The target was a Post-SET domain-containing protein from Gammaproteobacteria, possibly a single domain of it.

Target sequence: MKTQAMDKARTAVTECLYPFKTLRIEQGYPSSEHFKVVSTTNDMEGGVKARTAFGCRIRIAHVSGYAVGERRPHTLQLSPRIHLYDCWFCGLLRHSCNPNVFFDTTYLELWTVQPIAAGAWLTLDYASTEDVLFRQFACQCGELNCRGWITGSQEPLNAEGQAFMAQWRMRKRP

Starting minibinder sequence: GLSEEERERIFRLIVLQLLEEFVRERAREIREEDPDIDEEEAIRRVEQGMTREDSREIIERAQRILRKL

Predicted complex (target, then binder):
């Protein structure tokens, strides 16, 4: 089985994270030297880690993928009807209500909005691109400004979210 | 409506998608005829053998897809 070996090669050898031959690291596409894709049997524990530290407000990668006409896992919304399917890099990022990166959908670039330490997860606020999420979920980012339940920017809480937020608002105080 | 800049970037993504599909399908065909050729070598052969006509067809197809979006 070659899957595990390919994952290790991607993290141990300097290569572009995208499998597309026309996308090269010197053009700004993400390098295995700078980023590590972490896959686990538990989807909630995977994502992309920085291998190196990054400063604030820098472009750390160009982003690519397939243009598709509908939302699905690992898509990022580019316009009302067009989504970027990126199961290799940017579509794998974890959500945070206090993210350390921003995805510029106009230029297809990933920018830092906070300094990022080596070993840290790259995090994106999913509502910054998605008007409606593929699936709403309970947030586990742990940030002080955590919203509790995560939706796209243009949708109401679904039934599960309403129930969750009722419990969330009633959390005990010290 | 997409802005002109957004249309240009989406067009380039569609072209990339079609090119990737073209290369992988042709590489699959090579390996079906000769299973001893690994995927990387098959891909290299396809890329080296691409013609201007192949490129034109990909561009034309990408334009049609963009018009439907």
């Amino acid at each position: 089985m070659k899957t595990q070996a390919m994952d290790k090669a991607r993290t141990a050898v300097t290569e572009c994270l995208y499998p597309f031959k026309t996308l090269r690291i010197e053009q700004g596409y993400p390098s295995s030297e700078h980023f590590k894709v972490v896959s686990t049997t538990n989807d909630m524990e995977g994502g992309v880690k920085a291998r190196t530290a990054f400063g604030c407000r820098i472009r750390i990668a160009h982003v690519s993928g397939y243009a598709v006409g509908e939302r699905r896992p690992h898509t990022l919304q580019l316009s009302p009807r067009i989504h970027l399917y990126d199961c290799w890099f940017c579509g794998l990022l974890r959500h945070s209500c206090n993210p350390n990166v921003f995805f510029d959908t106009t230029y297809l670039e990933l920018w830092t909005v906070q300094p990022i330490a080596a070993g840290a997860w790259l995090t994106l606020d999913y509502a910054s691109t998605e008007d409606v999420l593929f699936r709403q979920f309970a947030c586990q980012c742990g940030e002080l400004n955590c919203r509790g339940w995560i939706t796209g920017s243009q949708e109401p809480l679904n039934a599960e979210g309403q129930a969750f937020m009722a419990q969330w608002r009633m959390r005990k105080r010290p | 409506g997409l802005s002109e800049e957004e249309r240009e970037r989406i067009f380039r993504l569609i072209v990339l998608q079609l090119l990737e599909e073209f290369v992988r399908e042709r590489a699959r065909e090579i390996r079906e005829e000769d299973p001893d050729i690994d995927e990387e070598e098959a891909i290299r052969r396809v890329e080296q053998g691409m013609t201007r006509e192949d490129s034109r067809e990909i561009i034309e197809r990408a334009q049609r897809i963009l018009r439907k979006l």

All structures and mutational effects described here were computed, and none was measured.

## Variant 1

The binder mutations R9E, L16Q and Q17E together came out behind the starting design in the prediction. All lay in helix 1 and made it more acidic and less hydrophobic. Neither sequence could be placed reliably on the target, so contacts offered no explanation. The starting design remained the running best.

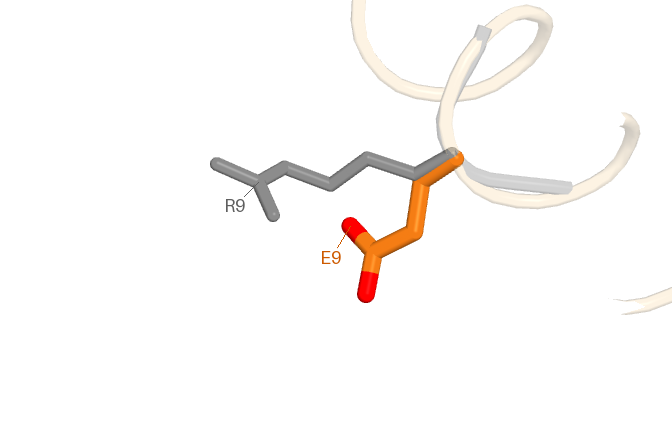
R9E, with the old binder laid onto the new pose and no target residue near enough to draw; close-ups show old side chains in gray, new ones in orange and target residues in blue. The close-ups each come from a single predicted structure, whose polar contacts are dashed; the discussion ignores those that don't recur across predictions.

## Variant 2

F11V, in helix 1, was computed to be strongly favorable and became the running best. The binder now took up a defined position on the target, yet its Val11 made no consistent contact there. The benefit was therefore probably indirect: replacing a bulky ring with a small branched side chain may have changed how the binder's helices fitted together or removed an obstacle to docking.

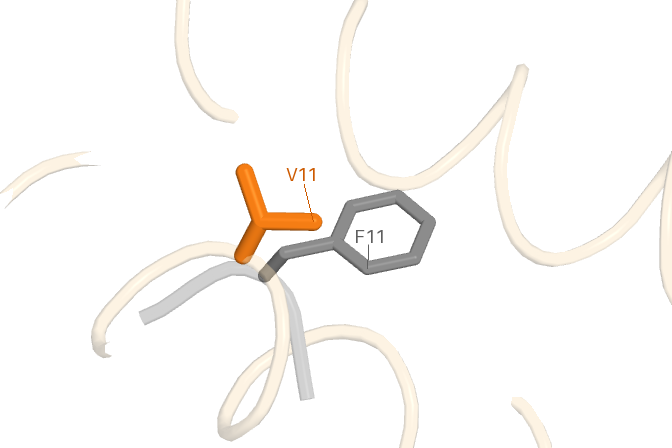
F11V, with no target residue close enough to be drawn.

## Variant 3

With R9M, L19N and E47I, predicted affinity was much lower, and the mutations were discarded. In the running best, binder Arg9 (helix 1) lay against target Thr106 and hydrogen-bonded to its backbone, while binder Glu47 (helix 2) formed a salt bridge with target Arg24. Binder Leu19 only grazed target Thr22. The variant had no reliable binding mode. Methionine and isoleucine cannot supply those polar interactions, a plausible cause, although the individual effects were not separated.

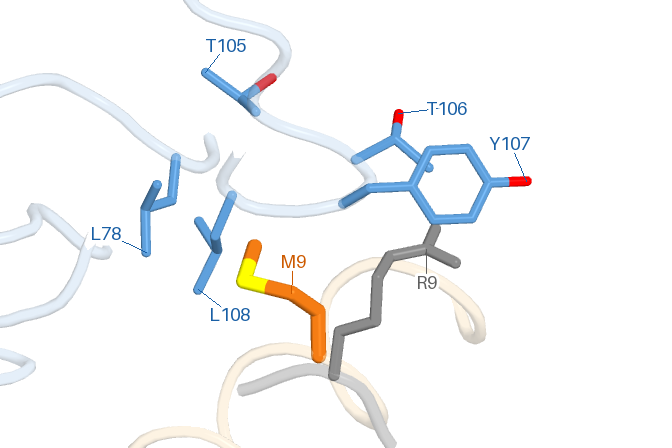
R9M, with the variant laid onto the earlier pose beside target Leu78, Thr105, Thr106, Tyr107 and Leu108.

## Variant 4

L13E, L16Q and Q17E were predicted to destabilize the complex greatly and were not kept. Binder Leu13 had occupied a hydrophobic patch formed by target strand residues Ala67, Leu84 and Leu108. Further along helix 1, Leu16 had rested on target Leu23, and Gln17 had met target Tyr66 and hydrogen-bonded to the backbone of Gly65. Docking became uncertain. Burying a carboxylate among nonpolar groups is costly, which made Glu13 a likely contributor.

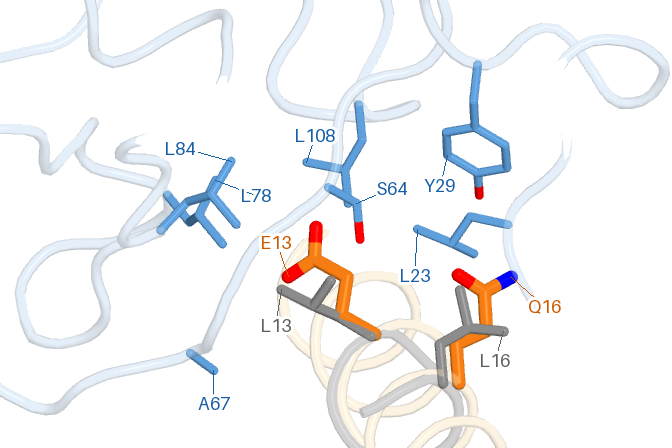
L13E and L16Q, with the variant laid onto the earlier pose near target Leu23, Ala67, Leu84 and Leu108.

## Variant 5

The pair E47D and L69V came out far behind in the prediction and was dropped. Each mutation shortened a side chain. Binder Asp47 lacked the salt bridge to target Arg24 and merely brushed target Lys21. At the binder's C-terminus, Leu69 had contacted target Ala67, Val68 and Ile82, whereas Val69 met Arg81 and Ile82. Binder Glu20 also lost its hydrogen bonds to target Lys21 and Thr22. Binder Leu13 and Leu16 gained contacts with target Ser64 and Phe20, respectively, but these apparently did not compensate for the shorter reach.

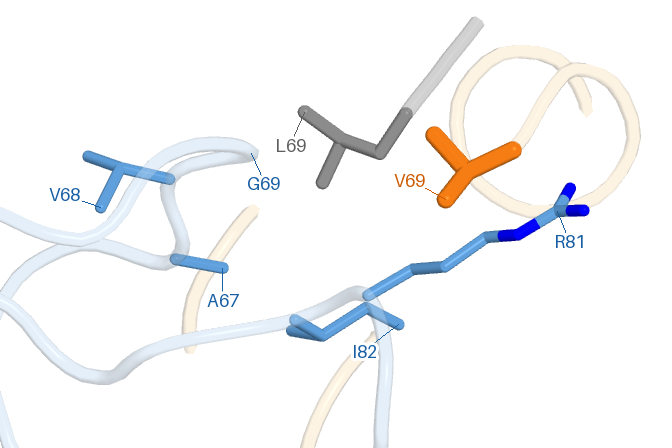
L69V, shown with target Ala67, Val68, Gly69, Arg81 and Ile82.

## Variant 6

R24E and S55H were jointly predicted to be beneficial, giving a new running best. Binder Arg24, in helix 1, had made no lasting target contact, and Glu24 lightly touched target Pro19 and Lys21. Position 55, in helix 3, had no persistent contact as either serine or histidine. An acid may suit the neighborhood of target Lys21 better than another positive charge, though this pair could not establish which mutation mattered.

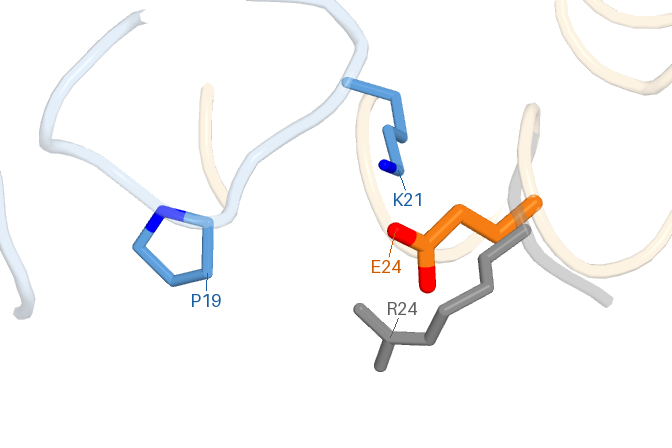
R24E, shown with target Pro19 and Lys21.

## Variant 7

Combining L16Y with I43K was computed to be highly unfavorable, and the running best stood. Binder Leu16 had been in marginal contact with target Tyr29, and binder Ile43, in helix 2, had lain against target Lys21. No dependable placement was found for the variant. Lys43 may have been repelled by that target lysine, and Tyr16 may have been too bulky for its site.

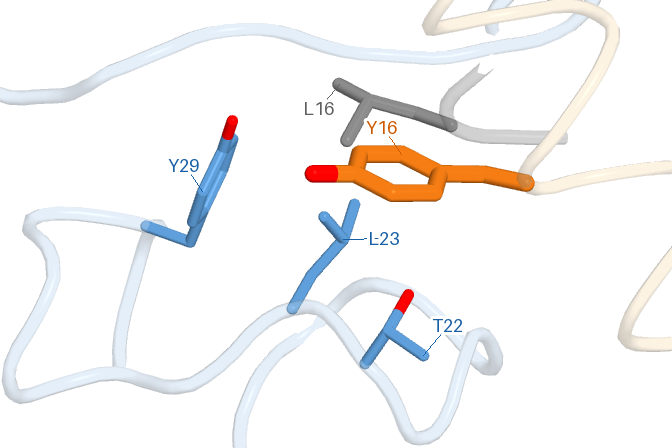
L16Y, with the variant laid onto the earlier pose beside target Thr22, Leu23 and Tyr29.

## Variant 8

Predicted affinity fell sharply with L2M, E20S and L66V, which were not retained. Binder Glu20 had contacted target Phe20 and Lys21 and hydrogen-bonded to the Lys21 and Thr22 backbone and the Thr22 side chain. The shorter Ser20 only skimmed this loop. In helix 3, Val66 gave up the contact that Leu66 had made with target Ile82, although Met2, near the binder's N-terminus, now leaned on that residue. Elsewhere, binder Glu24 gained a hydrogen bond to the target Lys21 backbone, and binder Leu69 lost target Ala67. With changes at several sites, no single mutation could be blamed.

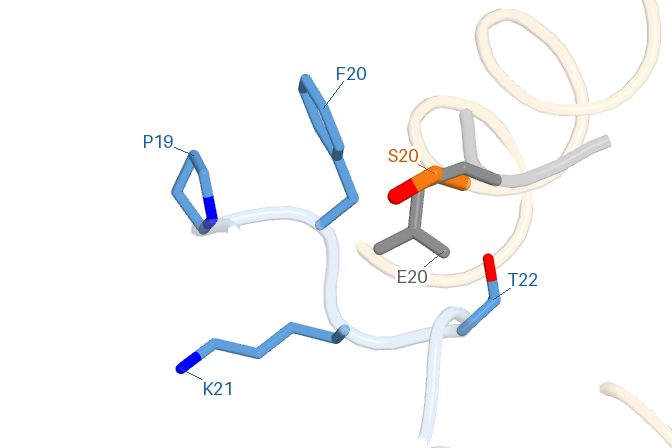
E20S, shown with target Pro19, Phe20, Lys21 and Thr22.

## Variant 9

Q17R alone was predicted to be strongly deleterious and was set aside. Binder Arg17 preserved the glutamine's contact with target Tyr66 and its hydrogen bond to the Gly65 backbone. It also reached target Phe20 and hydrogen-bonded to Ser64. These richer contacts did not explain the outcome; one possibility was that the new positive charge was poorly compensated at the interface.

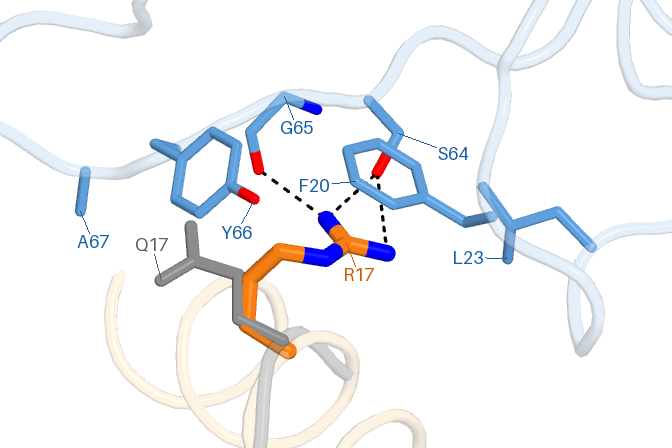
Q17R, shown with target Phe20, Leu23, Ser64, Gly65, Tyr66 and Ala67.

## Variant 10

L16E, Q17R and E20S together were predicted to stabilize the complex, and this variant became the running best. Where binder Leu16 had just grazed target Tyr29, Glu16 lay along target Leu23 and hydrogen-bonded to Tyr29 and Ser64. Binder Arg17 made the contacts seen in variant 9 and also pressed against target Gly65. Binder Ser20 kept a hydrogen bond to target Thr22 but gave up Glu20's other contacts, while binder Glu24 gained a hydrogen bond to the target Lys21 backbone.

Because Q17R alone had been computed to be unfavorable, its effect evidently depended on its neighbors. Glu16 may have balanced the arginine's charge, and the small Ser20, one helical turn away, may have given it room.

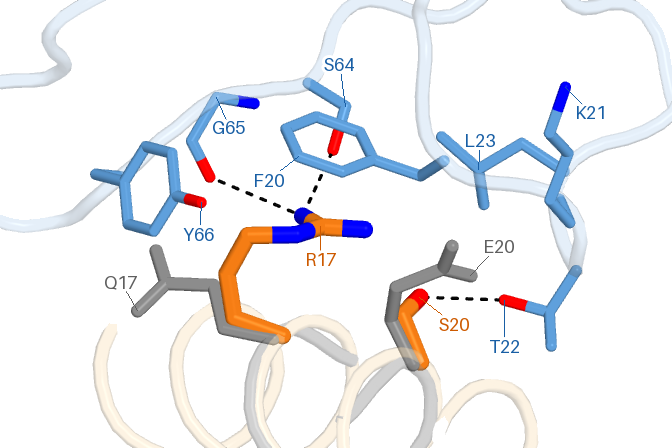
Q17R and E20S, shown with target Phe20, Lys21, Thr22, Leu23, Ser64, Gly65 and Tyr66.

## Variant 11

The reversion E24R lowered predicted affinity and was not carried forward. Binder Glu24 had rested against target Lys21 and hydrogen-bonded to its backbone, whereas Arg24 held no stable contact. The hydrogen bond from binder Ser20 to target Thr22 also disappeared. This single mutation supported a role for Glu24 in the predicted gain of variant 6, since a carboxylate can accept a backbone hydrogen bond and complement a nearby lysine.

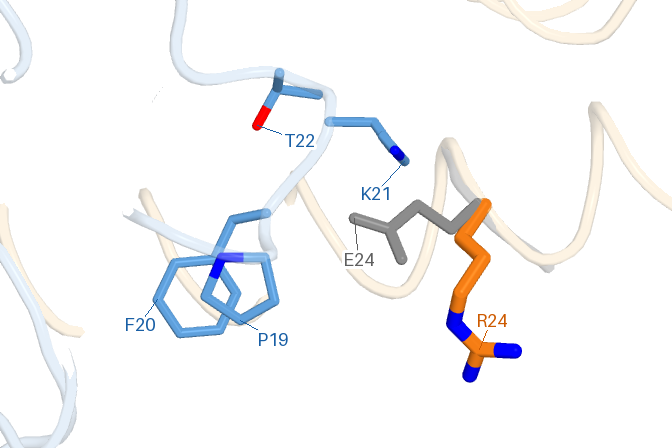
E24R, shown with target Pro19, Phe20, Lys21 and Thr22.

## Variant 12

E24G came out behind the running best in the prediction and was rejected. Binder Gly24 retained only a faint contact with target Lys21. Binder Ser20 exchanged its hydrogen bond to target Thr22 for one to the Lys21 backbone and touched Phe20. Binder Arg17 lost its packing against target Gly65, while binder Leu69 gained target Val68. Avoiding a positive charge at position 24 thus seemed insufficient: the glutamate itself appeared useful, although glycine may also have loosened the helix.

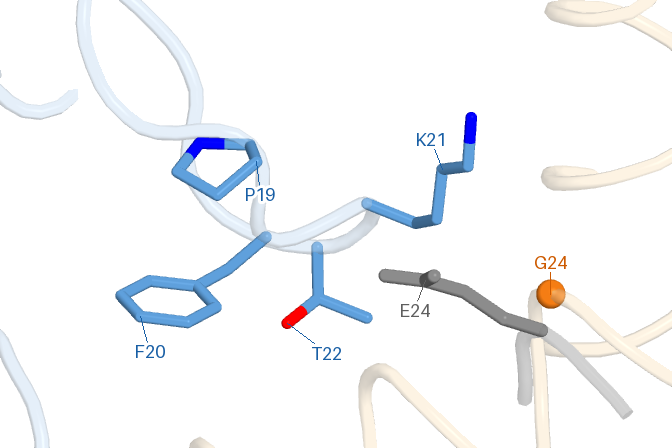
E24G, shown with target Pro19, Phe20, Lys21 and Thr22.

## Variant 13

L13F with E24R was computed to be very unfavorable, leaving the running best unchanged. The mutations replaced the binder leucine seated on target Ala67, Leu84 and Leu108 and the glutamate engaging target Lys21, and the binding mode became uncertain. E24R alone had carried a smaller predicted penalty and allowed docking, so Phe13 probably added to the damage. Its rigid ring may not fit a patch that accommodates leucine.

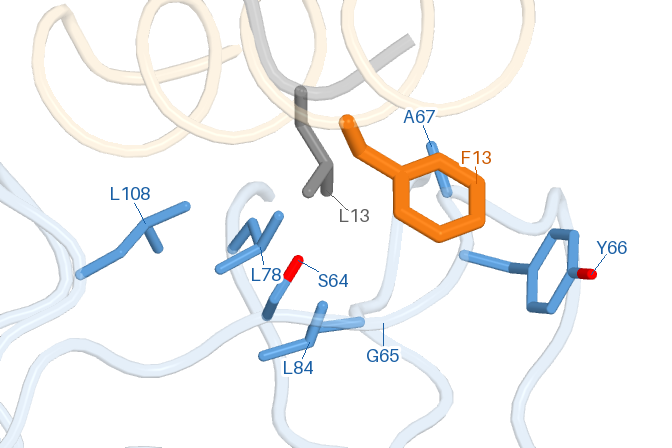
L13F, with the variant laid onto the earlier pose near target Ala67, Leu78, Leu84 and Leu108.

## Variant 14

R17Y, S20T and I43T were predicted to destabilize the complex substantially and were discarded. Binder Tyr17 contacted only target Tyr66, losing the arginine's hydrogen bonds to Ser64 and Gly65 and its contact with Phe20. Binder Thr20 still hydrogen-bonded to target Thr22 and touched Phe20. Binder Thr43 left target Lys21 and only brushed target Arg24. The backbone hydrogen bonds from binder Arg9 to target Leu78 and from binder Glu24 to target Lys21 were also lost. New packing by binder Leu13, Leu19 and Leu69 seemingly could not replace these polar interactions.

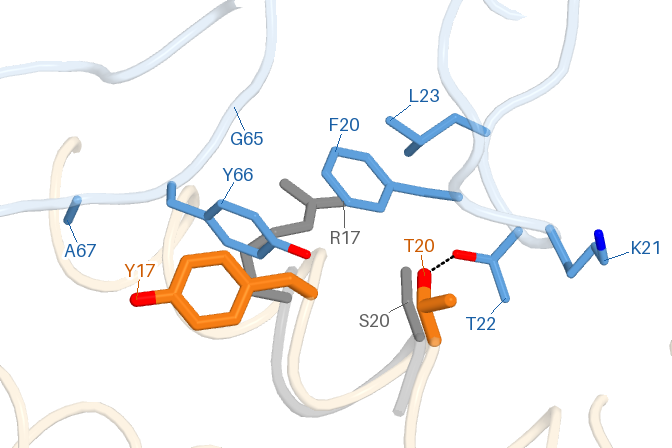
R17Y and S20T, shown with target Phe20, Lys21, Thr22, Gly65 and Tyr66.

## Variant 15

For L13F, I14V and E24V, predicted affinity was far lower, and none was kept. Binder Leu13 and Ile14 had both contacted target Ala67, with Leu13 extending to Leu84 and Leu108. Valine at binder position 24 could not reproduce the side-chain hydrogen bond to target Lys21. As with the earlier Phe13 variant, the binder could not be docked reliably, consistent with a poor fit for the ring, though the other mutations may have contributed.

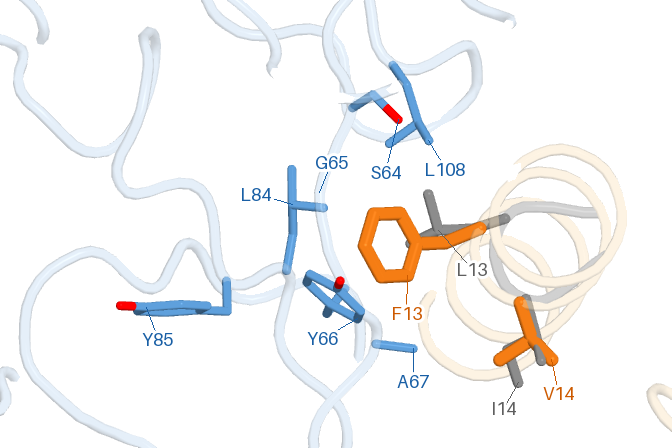
L13F and I14V, with the variant laid onto the earlier pose near target Tyr66, Ala67, Leu84 and Leu108.

## Final design and the target's preferences

Variant 10 was the best design overall, carrying F11V, L16E, Q17R, E20S, R24E and S55H. It came out far ahead of the starting design in the prediction, with a confidently modelled interface.

Final sequence: GLSEEERERIVRLIVERLLSEFVEERAREIREEDPDIDEEEAIRRVEQGMTREDHREIIERAQRILRKL

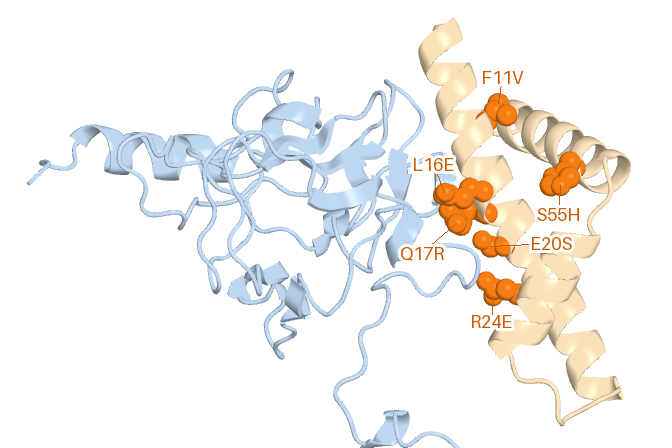
The final complex, with the target in pale blue, the binder in pale orange and side chains that differ from the start as orange spheres.

The predictions favored an interface carried mainly by helix 1, with aliphatic side chains on the target's hydrophobic surface. Binder Leu13 covered target Ala67, Leu84 and Leu108, supported by binder Ile10 on target Leu78 and Ile82, Ile14 on Ala67, and Leu69 on Ala67 and Ile82. Valine was preferred to phenylalanine at binder position 11, despite making no steady contact.

Around this patch, the predictions favored polar side chains that reached the target's loops. Binder Arg9 hydrogen-bonded to the backbone of target Leu78 and Thr105. Binder Glu16, Arg17 and Ser20, favorable as a set, engaged target Tyr29, Ser64, Gly65 and Thr22. Target Lys21 was met by binder Glu24, Ile43 and a salt bridge from Glu39, and target Arg24 paired with binder Glu47.

The clearest changes to avoid in the binder were arginine or glycine at position 24, and Arg17 without its accompanying mutations. Charged or aromatic residues at 13, polar residues at 43 and shorter side chains at 47, 66 or 69 also appeared in variants predicted to be unfavorable, but were tested only in combination.